The starting design is an 89-residue minibinder that sits against helices of BetI, an HTH-type transcriptional regulator from Brucella melitensis biotype 2.

Target sequence: MPKIGMEPLRRRELIDAAIRTIGQRGSLDVTVAQIAHEAGVSPALAHHYFGGKDKLILATMRHLLRELGRDLNAAIKQANTPHERIAAIIAVNFSATQFAQETIAAWLTFYVHAQQSDDIKRLLRIYARRLHSNLVFALEQLTSRARANRIAEGAGAMIDGLYIRHALGADAPDAASAIALVEDYIAIQLSGQPSAEN

Starting binder: MSPEDLVEAALEAALARGGPDNPDYDPNDPSRNATAADLDEILALLDDDDDEFRDEIEDIIWDPDDPDYVIDPDTLEELAERFRARRRR

Predicted starting complex, target first:
Amino acid sequence: MPKIGMEPLRRRELIDAAIRTIGQRGSLDVTVAQIAHEAGVSPALAHHYFGGKDKLILATMRHLLRELGRDLNAAIKQANTPHERIAAIIAVNFSATQFAQETIAAWLTFYVHAQQSDDIKRLLRIYARRLHSNLVFALEQLTSRARANRIAEGAGAMIDGLYIRHALGADAPDAASAIALVEDYIAIQLSGQPSAEN
Amino acid sequence: MSPEDLVEAALEAALARGGPDNPDYDPNDPSRNATAADLDEILALLDDDDDEFRDEIEDIIWDPDDPDYVIDPDTLEELAERFRARRRR
């Protein structure tokens, strides 16, 4: 039987083990038992905390969103200009925490699983909407709202693509290069037509 | 007023502060937006066995330690739509 006061620690250990297990496998082909063994917890106790694989996957995804949200909230509060806010949003998405191999592999696994889980799909939609609205708020101080929406949509797609390309290992851009690519895209879009058309 | 009426009224109040057409949306200004505190009030109104809707609210509060955490307007509108759909069953 679980002891009172150990439940939050054991729950967090299972979530951390889920990130590692999903990330190391790069696959939805994981079991509650595999995750429990990674955490040093019995499969029965893991089922007690989460009920099953799908619930544990959802709890893992919620945890990752909450860590991202805390980092983003803190970074945005320190930004004093629209340009600083855009830079903060981009940098958080490629932080050491978010751009870690296991974390990105877990995110990619969630995108695949969303095809068969409305709950996962909803959580991805919440992420996409928050990224979009945070970017549009900053961008519309620099350009029209219509253009801000288009730039934000493109930036979000580029961030997703850079996460996917992280699977190429040493052949993929590192975090600093990924940030620069997204920032260069945004800067070019804000300038409108390149000088080559004049 | 029924518990569901109270929840819907609280959702409508949150939408008035920060729904998708809010021209004052600022993810760093809780005074003009819907926040985690607004959603915590809704959580307090829920029946103990309304676990699905409770989870849906908790899904959109990414910084639960910050009552001033600003809620995305489109996500808030979707939450309200899901509650209304659930009520009509």

All structures and binding outcomes here are predicted, and none has been measured.

The target site is rich in arginine, and the binder meets it with acids. Binder Asp59 pairs with target Arg62 and Arg122, binder Asp63 with target Arg70, and binder Glu78 with target Arg125 and Arg129. Among these charges, binder Trp62 lies across a patch that includes target Leu65 and Ile126. The binder loop from Tyr25 to Asn28 reaches target Ile76 and Phe137. Each round is compared with the baseline, the best design so far.

## Round 1

D59W with I61Q is predicted to weaken binding sharply. Binder Asp59 had salt bridges to target Arg62 and Arg122, while binder Ile61 bonded to target Arg66 through its backbone. No reliable pose emerges. Replacing the acid with a bulky ring is a plausible cause, though the changes are not separated.

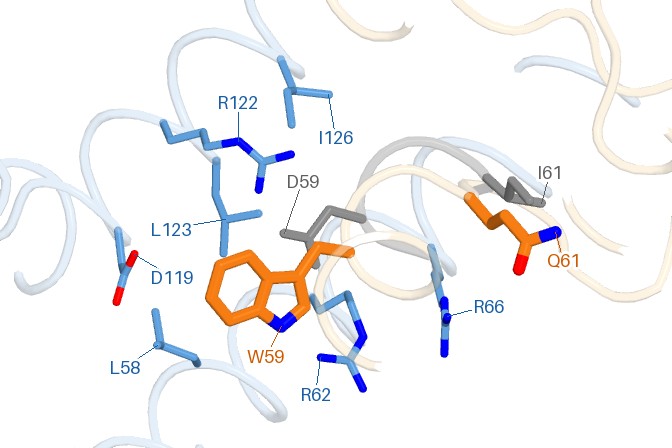
D59W and I61Q, with old side chains gray, new ones orange and target residues, including Arg62, Arg66 and Arg122, blue. Only one of the repeated predictions is pictured each time, with dashes for its possible hydrogen bonds; the text counts only contacts that most of the models share.

## Round 2

Together, D63T, P64E and T75I are predicted to weaken binding. Binder Thr63 lacks the aspartate's salt bridge to target Arg70, and binder Glu64 only grazes target Arg66, where proline rested. Binder Ile75 keeps target Ile126 and adds Arg129, apparently too little compensation.

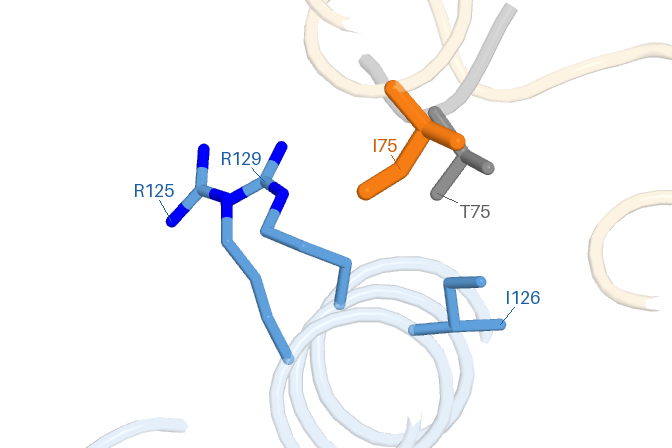
T75I beside target Arg125, Ile126 and Arg129.

## Round 3

With A14Y and T75D, predicted binding is much weaker. Binder Ala14 had no lasting target contact, and binder Thr75 lay against target Ile126. The variant cannot be placed with confidence, so its contacts cannot show which change is responsible.

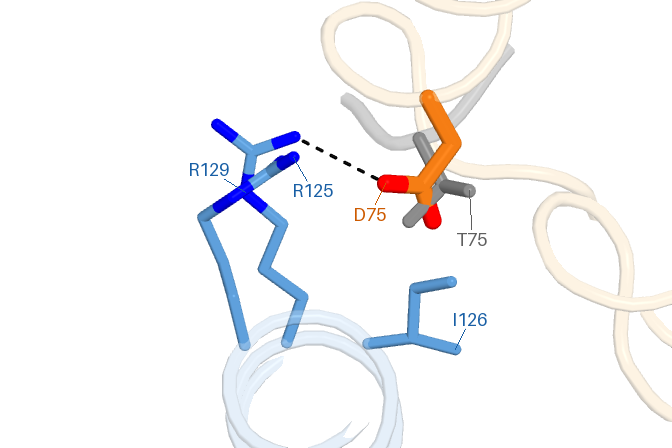
T75D near target Arg125, Ile126 and Arg129.

## Round 4

N28I and D59Q leave predicted binding about level, and the baseline stays. In a shifted pose, binder Ile28 touches target Asn73 as well as Ile76. Binder Gln59 trades salt bridges for hydrogen bonds to target Asp119 and Arg122, suggesting that a neutral polar group can serve here.

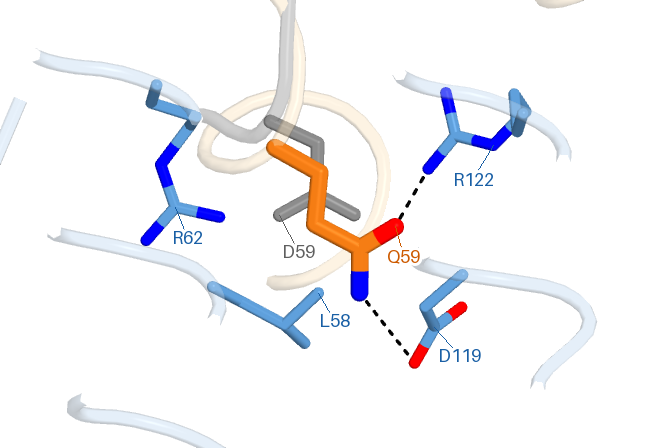
D59Q with target Arg62, Asp119 and Arg122, the old binder overlaid on the new pose.

## Round 5

Combining D66T, D72H and L79E is predicted to weaken binding greatly. Binder Asp66 had engaged target Asn73 and Lys77, binder Asp72 had bonded to target Ser133, and binder Leu79 hardly reached the target. No dependable pose remains. Lost polar contacts could be responsible, as could a new charge disturbing the binder's fourth helix.

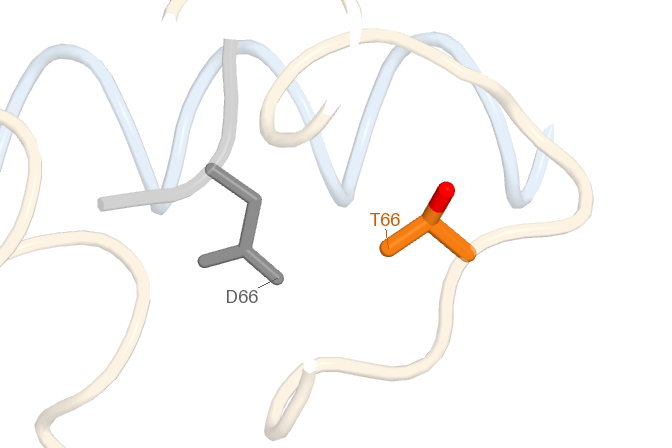
D66T, with the old binder overlaid on the new pose and no target residue near enough to draw.

## Round 6

D59R, W62E and D72E make little difference to predicted binding and are not kept. Binder Arg59 loses the aspartate's salt bridges, and binder Glu62 leaves the tryptophan's patch. Binder Glu72 pairs with target Arg130 instead of contacting Arg129 and Ser133. The pose is different, so the tie says little about what the original arrangement tolerates.

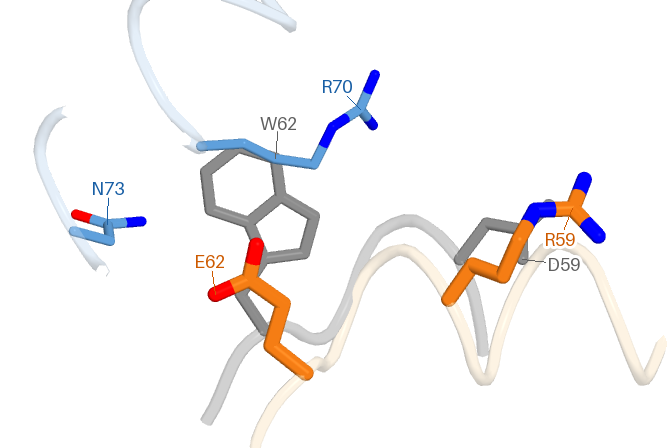
W62E and D59R with target Arg70 and Asn73, the old binder overlaid on the new pose.

## Round 7

Y69L plus E78Y is predicted to weaken binding severely. Binder Tyr69 had leaned on target Arg130, and binder Glu78 had bridged target Arg125 and Arg129. Losing that charge pairing may be the greater cost, but the new placement is too uncertain to tell.

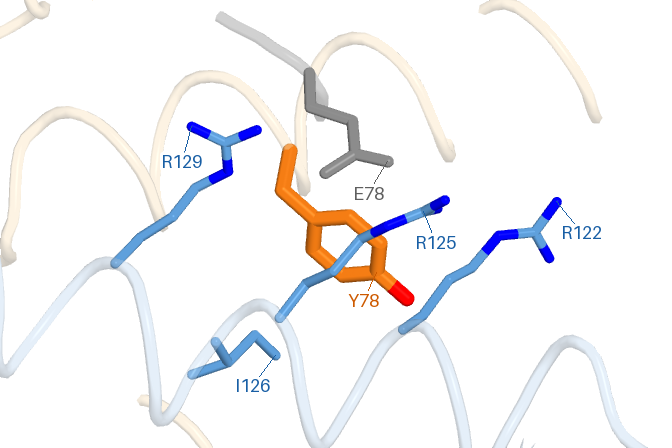
E78Y among target Arg122, Arg125, Ile126 and Arg129.

## Round 8

N28T and I60L are predicted to strengthen binding, and both enter the baseline. Binder Thr28 rests on target Phe137, whereas asparagine touched Ile76. Threonine's methyl group may suit the aromatic ring. Binder Leu60 retains the contact with target Ile126, and binder Asp55 gains a salt bridge to target Arg62.

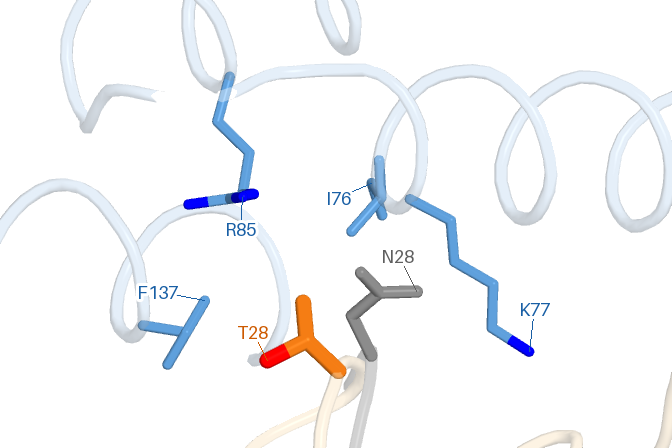
N28T with target Ile76, Lys77, Arg85 and Phe137.

## Round 9

The pair R17N and T75D weakens predicted binding. Binder position 17 has no steady target contact before or after. Binder Asp75 forms salt bridges to target Arg125 and Arg129, where threonine simply touched Arg129. However, the pose shifts and binder Asp26 and Pro27 leave target Phe137, which may outweigh the gain.

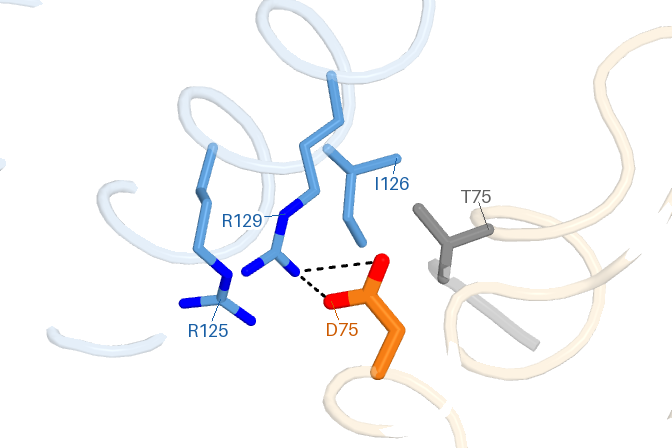
T75D alongside target Arg125, Ile126 and Arg129.

## Round 10

E56Y, I61R and E81P are predicted to weaken binding by a wide margin. Binder Tyr56 meets target Ile126, giving up the glutamate's backbone hydrogen bond to target Arg122. Binder Arg61 and Pro81 find no steady partner. Arginine may be unwelcome on this positive surface, and proline may distort the fourth helix.

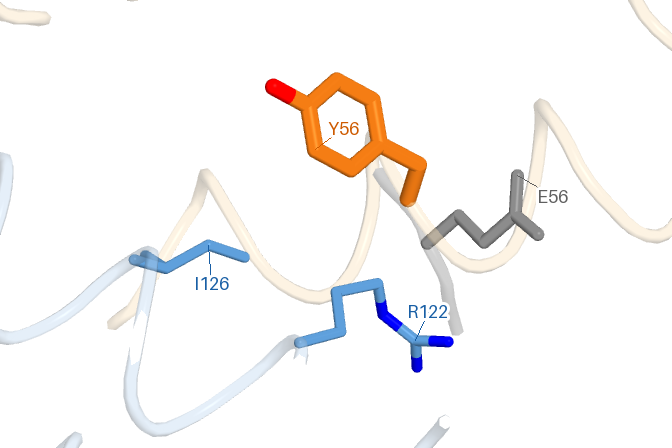
E56Y near target Arg122 and Ile126.

## Round 11

After D26N, D55E and Y69D, predicted binding is essentially unchanged, so the baseline stands. Binder Asn26 stays on target Phe137, and the longer binder Glu55 pairs with target Arg66 as well as Arg62. Binder Asp69 only brushes target Asn73 and Arg130, which tyrosine engaged. Gain and loss may cancel.

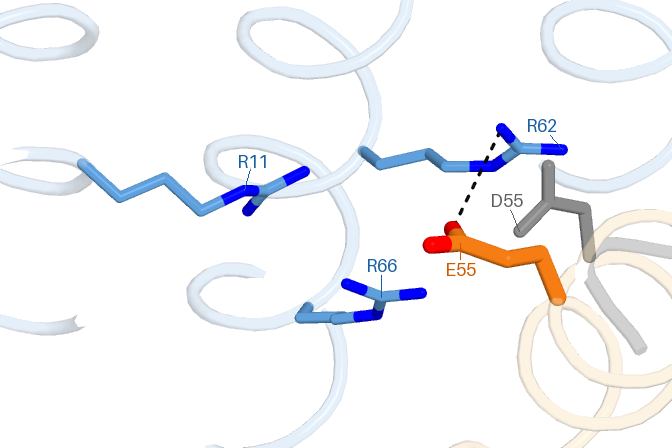
D55E with target Arg11, Arg62 and Arg66.

## Round 12

The reversion T28N is predicted to weaken binding. Binder Asn28 leaves target Phe137 for Ile76 and forms hydrogen bonds to target Arg130 and Asn134. This single change supports threonine in its own right, and suggests that added hydrogen bonds need not repay lost nonpolar packing.

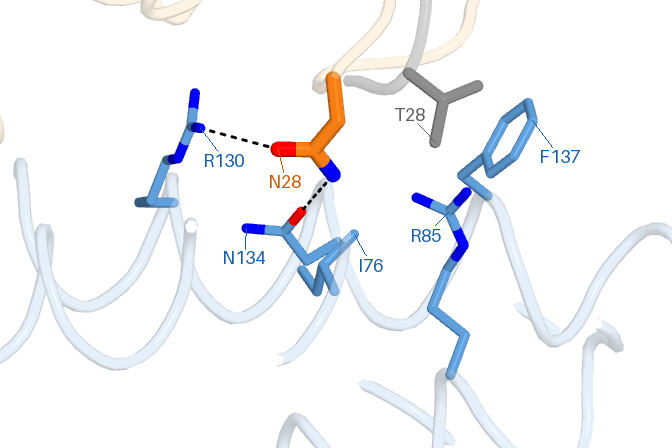
T28N among target Ile76, Arg130, Asn134 and Phe137.

## Round 13

E58Q, D59Y and D63W together weaken predicted binding drastically. Binder Glu58 was marginal at the interface, but binder Asp59 paired with target Arg62 and Arg122, and binder Asp63 bonded to target Asn73. No convincing pose is found, perhaps because the changes remove negative charge while adding bulk.

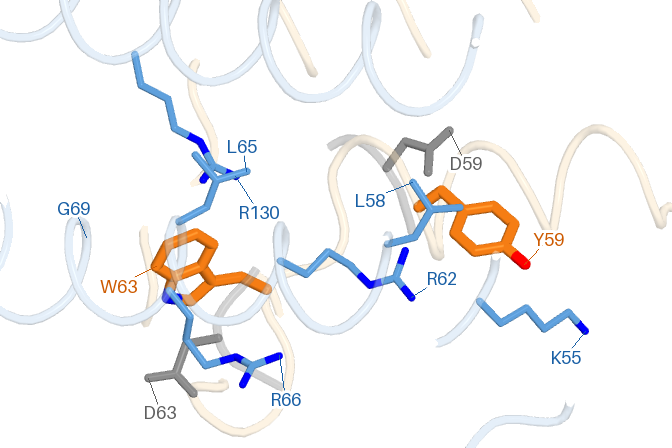
D59Y and D63W with target Arg62, Leu65 and Arg66, the old binder overlaid on the new pose.

## Round 14

D26N, D55E and T75D are predicted to strengthen binding and are carried forward. Binder Asn26 holds target Phe137, binder Glu55 moves its salt bridge from target Arg62 to Arg66, and binder Asp75 adds one to target Arg129. T75D also appeared in the setbacks of rounds 3 and 9, so its value seems to depend on the accompanying changes.

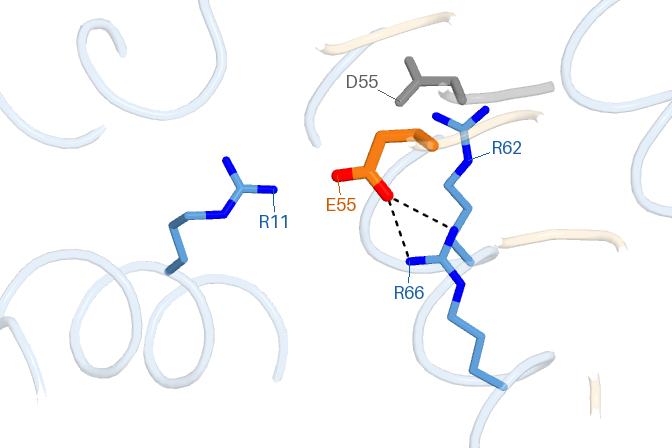
D55E beside target Arg11, Arg62 and Arg66.

## Round 15

Alone, Y69D probably weakens predicted binding, and the tyrosine stays. Binder Asp69 makes a salt bridge to target Arg130 in place of the ring's packing and hydrogen bond. Elsewhere, binder Glu55 loses target Arg66, so the new charge pair may not cover what is given up.

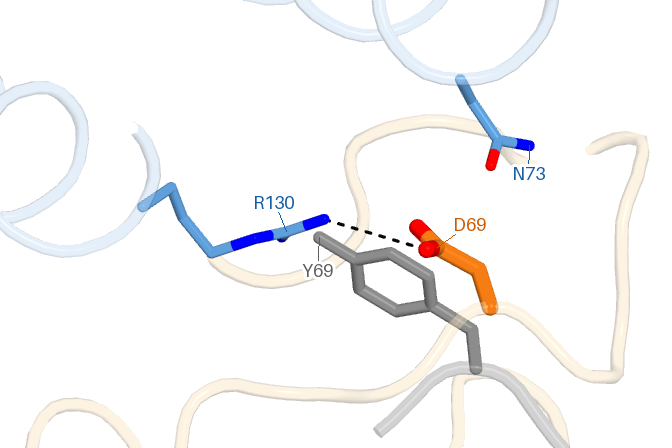
Y69D near target Asn73 and Arg130.

## Round 16

W62L is predicted to strengthen binding slightly and joins the baseline. Binder Leu62 keeps target Leu65 and Arg130 but gives up the tryptophan's wider reach, including target Ile126 and Tyr127. That shrinkage does not explain the gain. New contacts of binder Tyr25 with target Asn134, and binder Pro27 with target Ile76, may contribute.

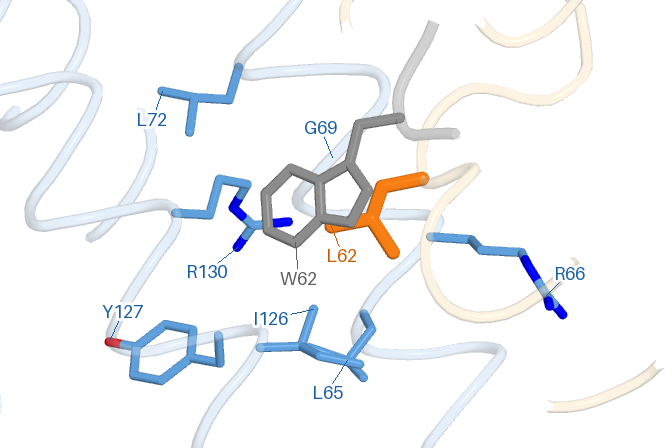
W62L among target Leu65, Ile126, Tyr127 and Arg130.

## Round 17

D66E leaves predicted binding much the same and is not adopted. Binder Asp66 bonded to target Asn73 and Lys77, which the longer glutamate scarcely meets. Binder Asp68 picks up the salt bridge to target Lys77, possibly offsetting the loss.

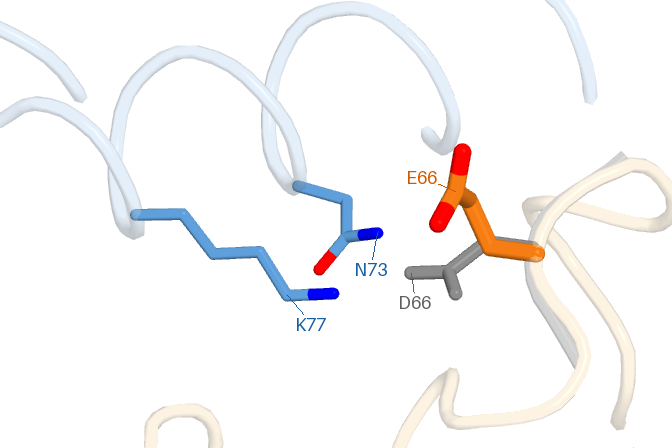
D66E with target Asn73 and Lys77.

## Final design

The best design comes from round 16 and carries D26N, N28T, D55E, I60L, W62L and T75D. It is predicted to bind far more strongly than the start, with a confidently modelled interface.

Final binder: MSPEDLVEAALEAALARGGPDNPDYNPTDPSRNATAADLDEILALLDDDDDEFREEIEDLILDPDDPDYVIDPDDLEELAERFRARRRR

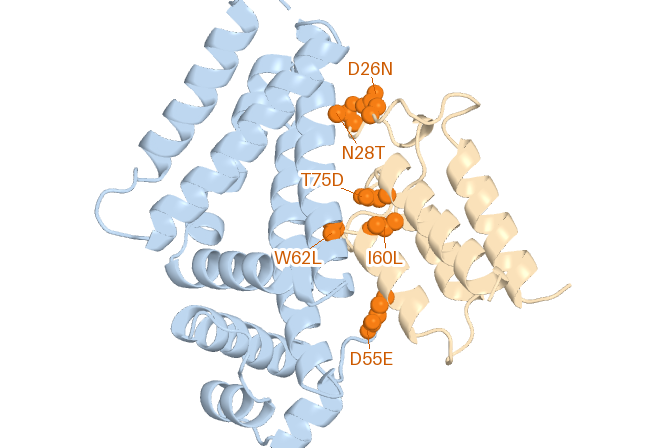
The final complex, with the target pale blue, the binder pale orange and side chains that differ from the start as orange spheres.

The predictions favor acids facing the target's arginines: binder Glu55 and Asp59 at the cluster of target Arg62, Arg66 and Arg122, and binder Asp75 and Glu78 toward target Arg125 and Arg129. Binder Asp63 and Asp66 add hydrogen bonds to target Asn73. Most of this evidence comes from combined changes.

Compact side chains appear to suit the nonpolar contacts, with binder Thr28 on target Phe137, binder Leu60 on target Ile126 and binder Leu62 on target Leu65. Single changes favor threonine over asparagine at binder position 28, leucine slightly over tryptophan at 62, and probably tyrosine over aspartate at 69.

The predictions argue against aromatic replacements for the binder's acids at 56, 59, 63 and 78, although each was tried only alongside other changes. They also caution against adding a salt bridge or hydrogen bond at the expense of packing, especially where the binder's loop meets target Phe137.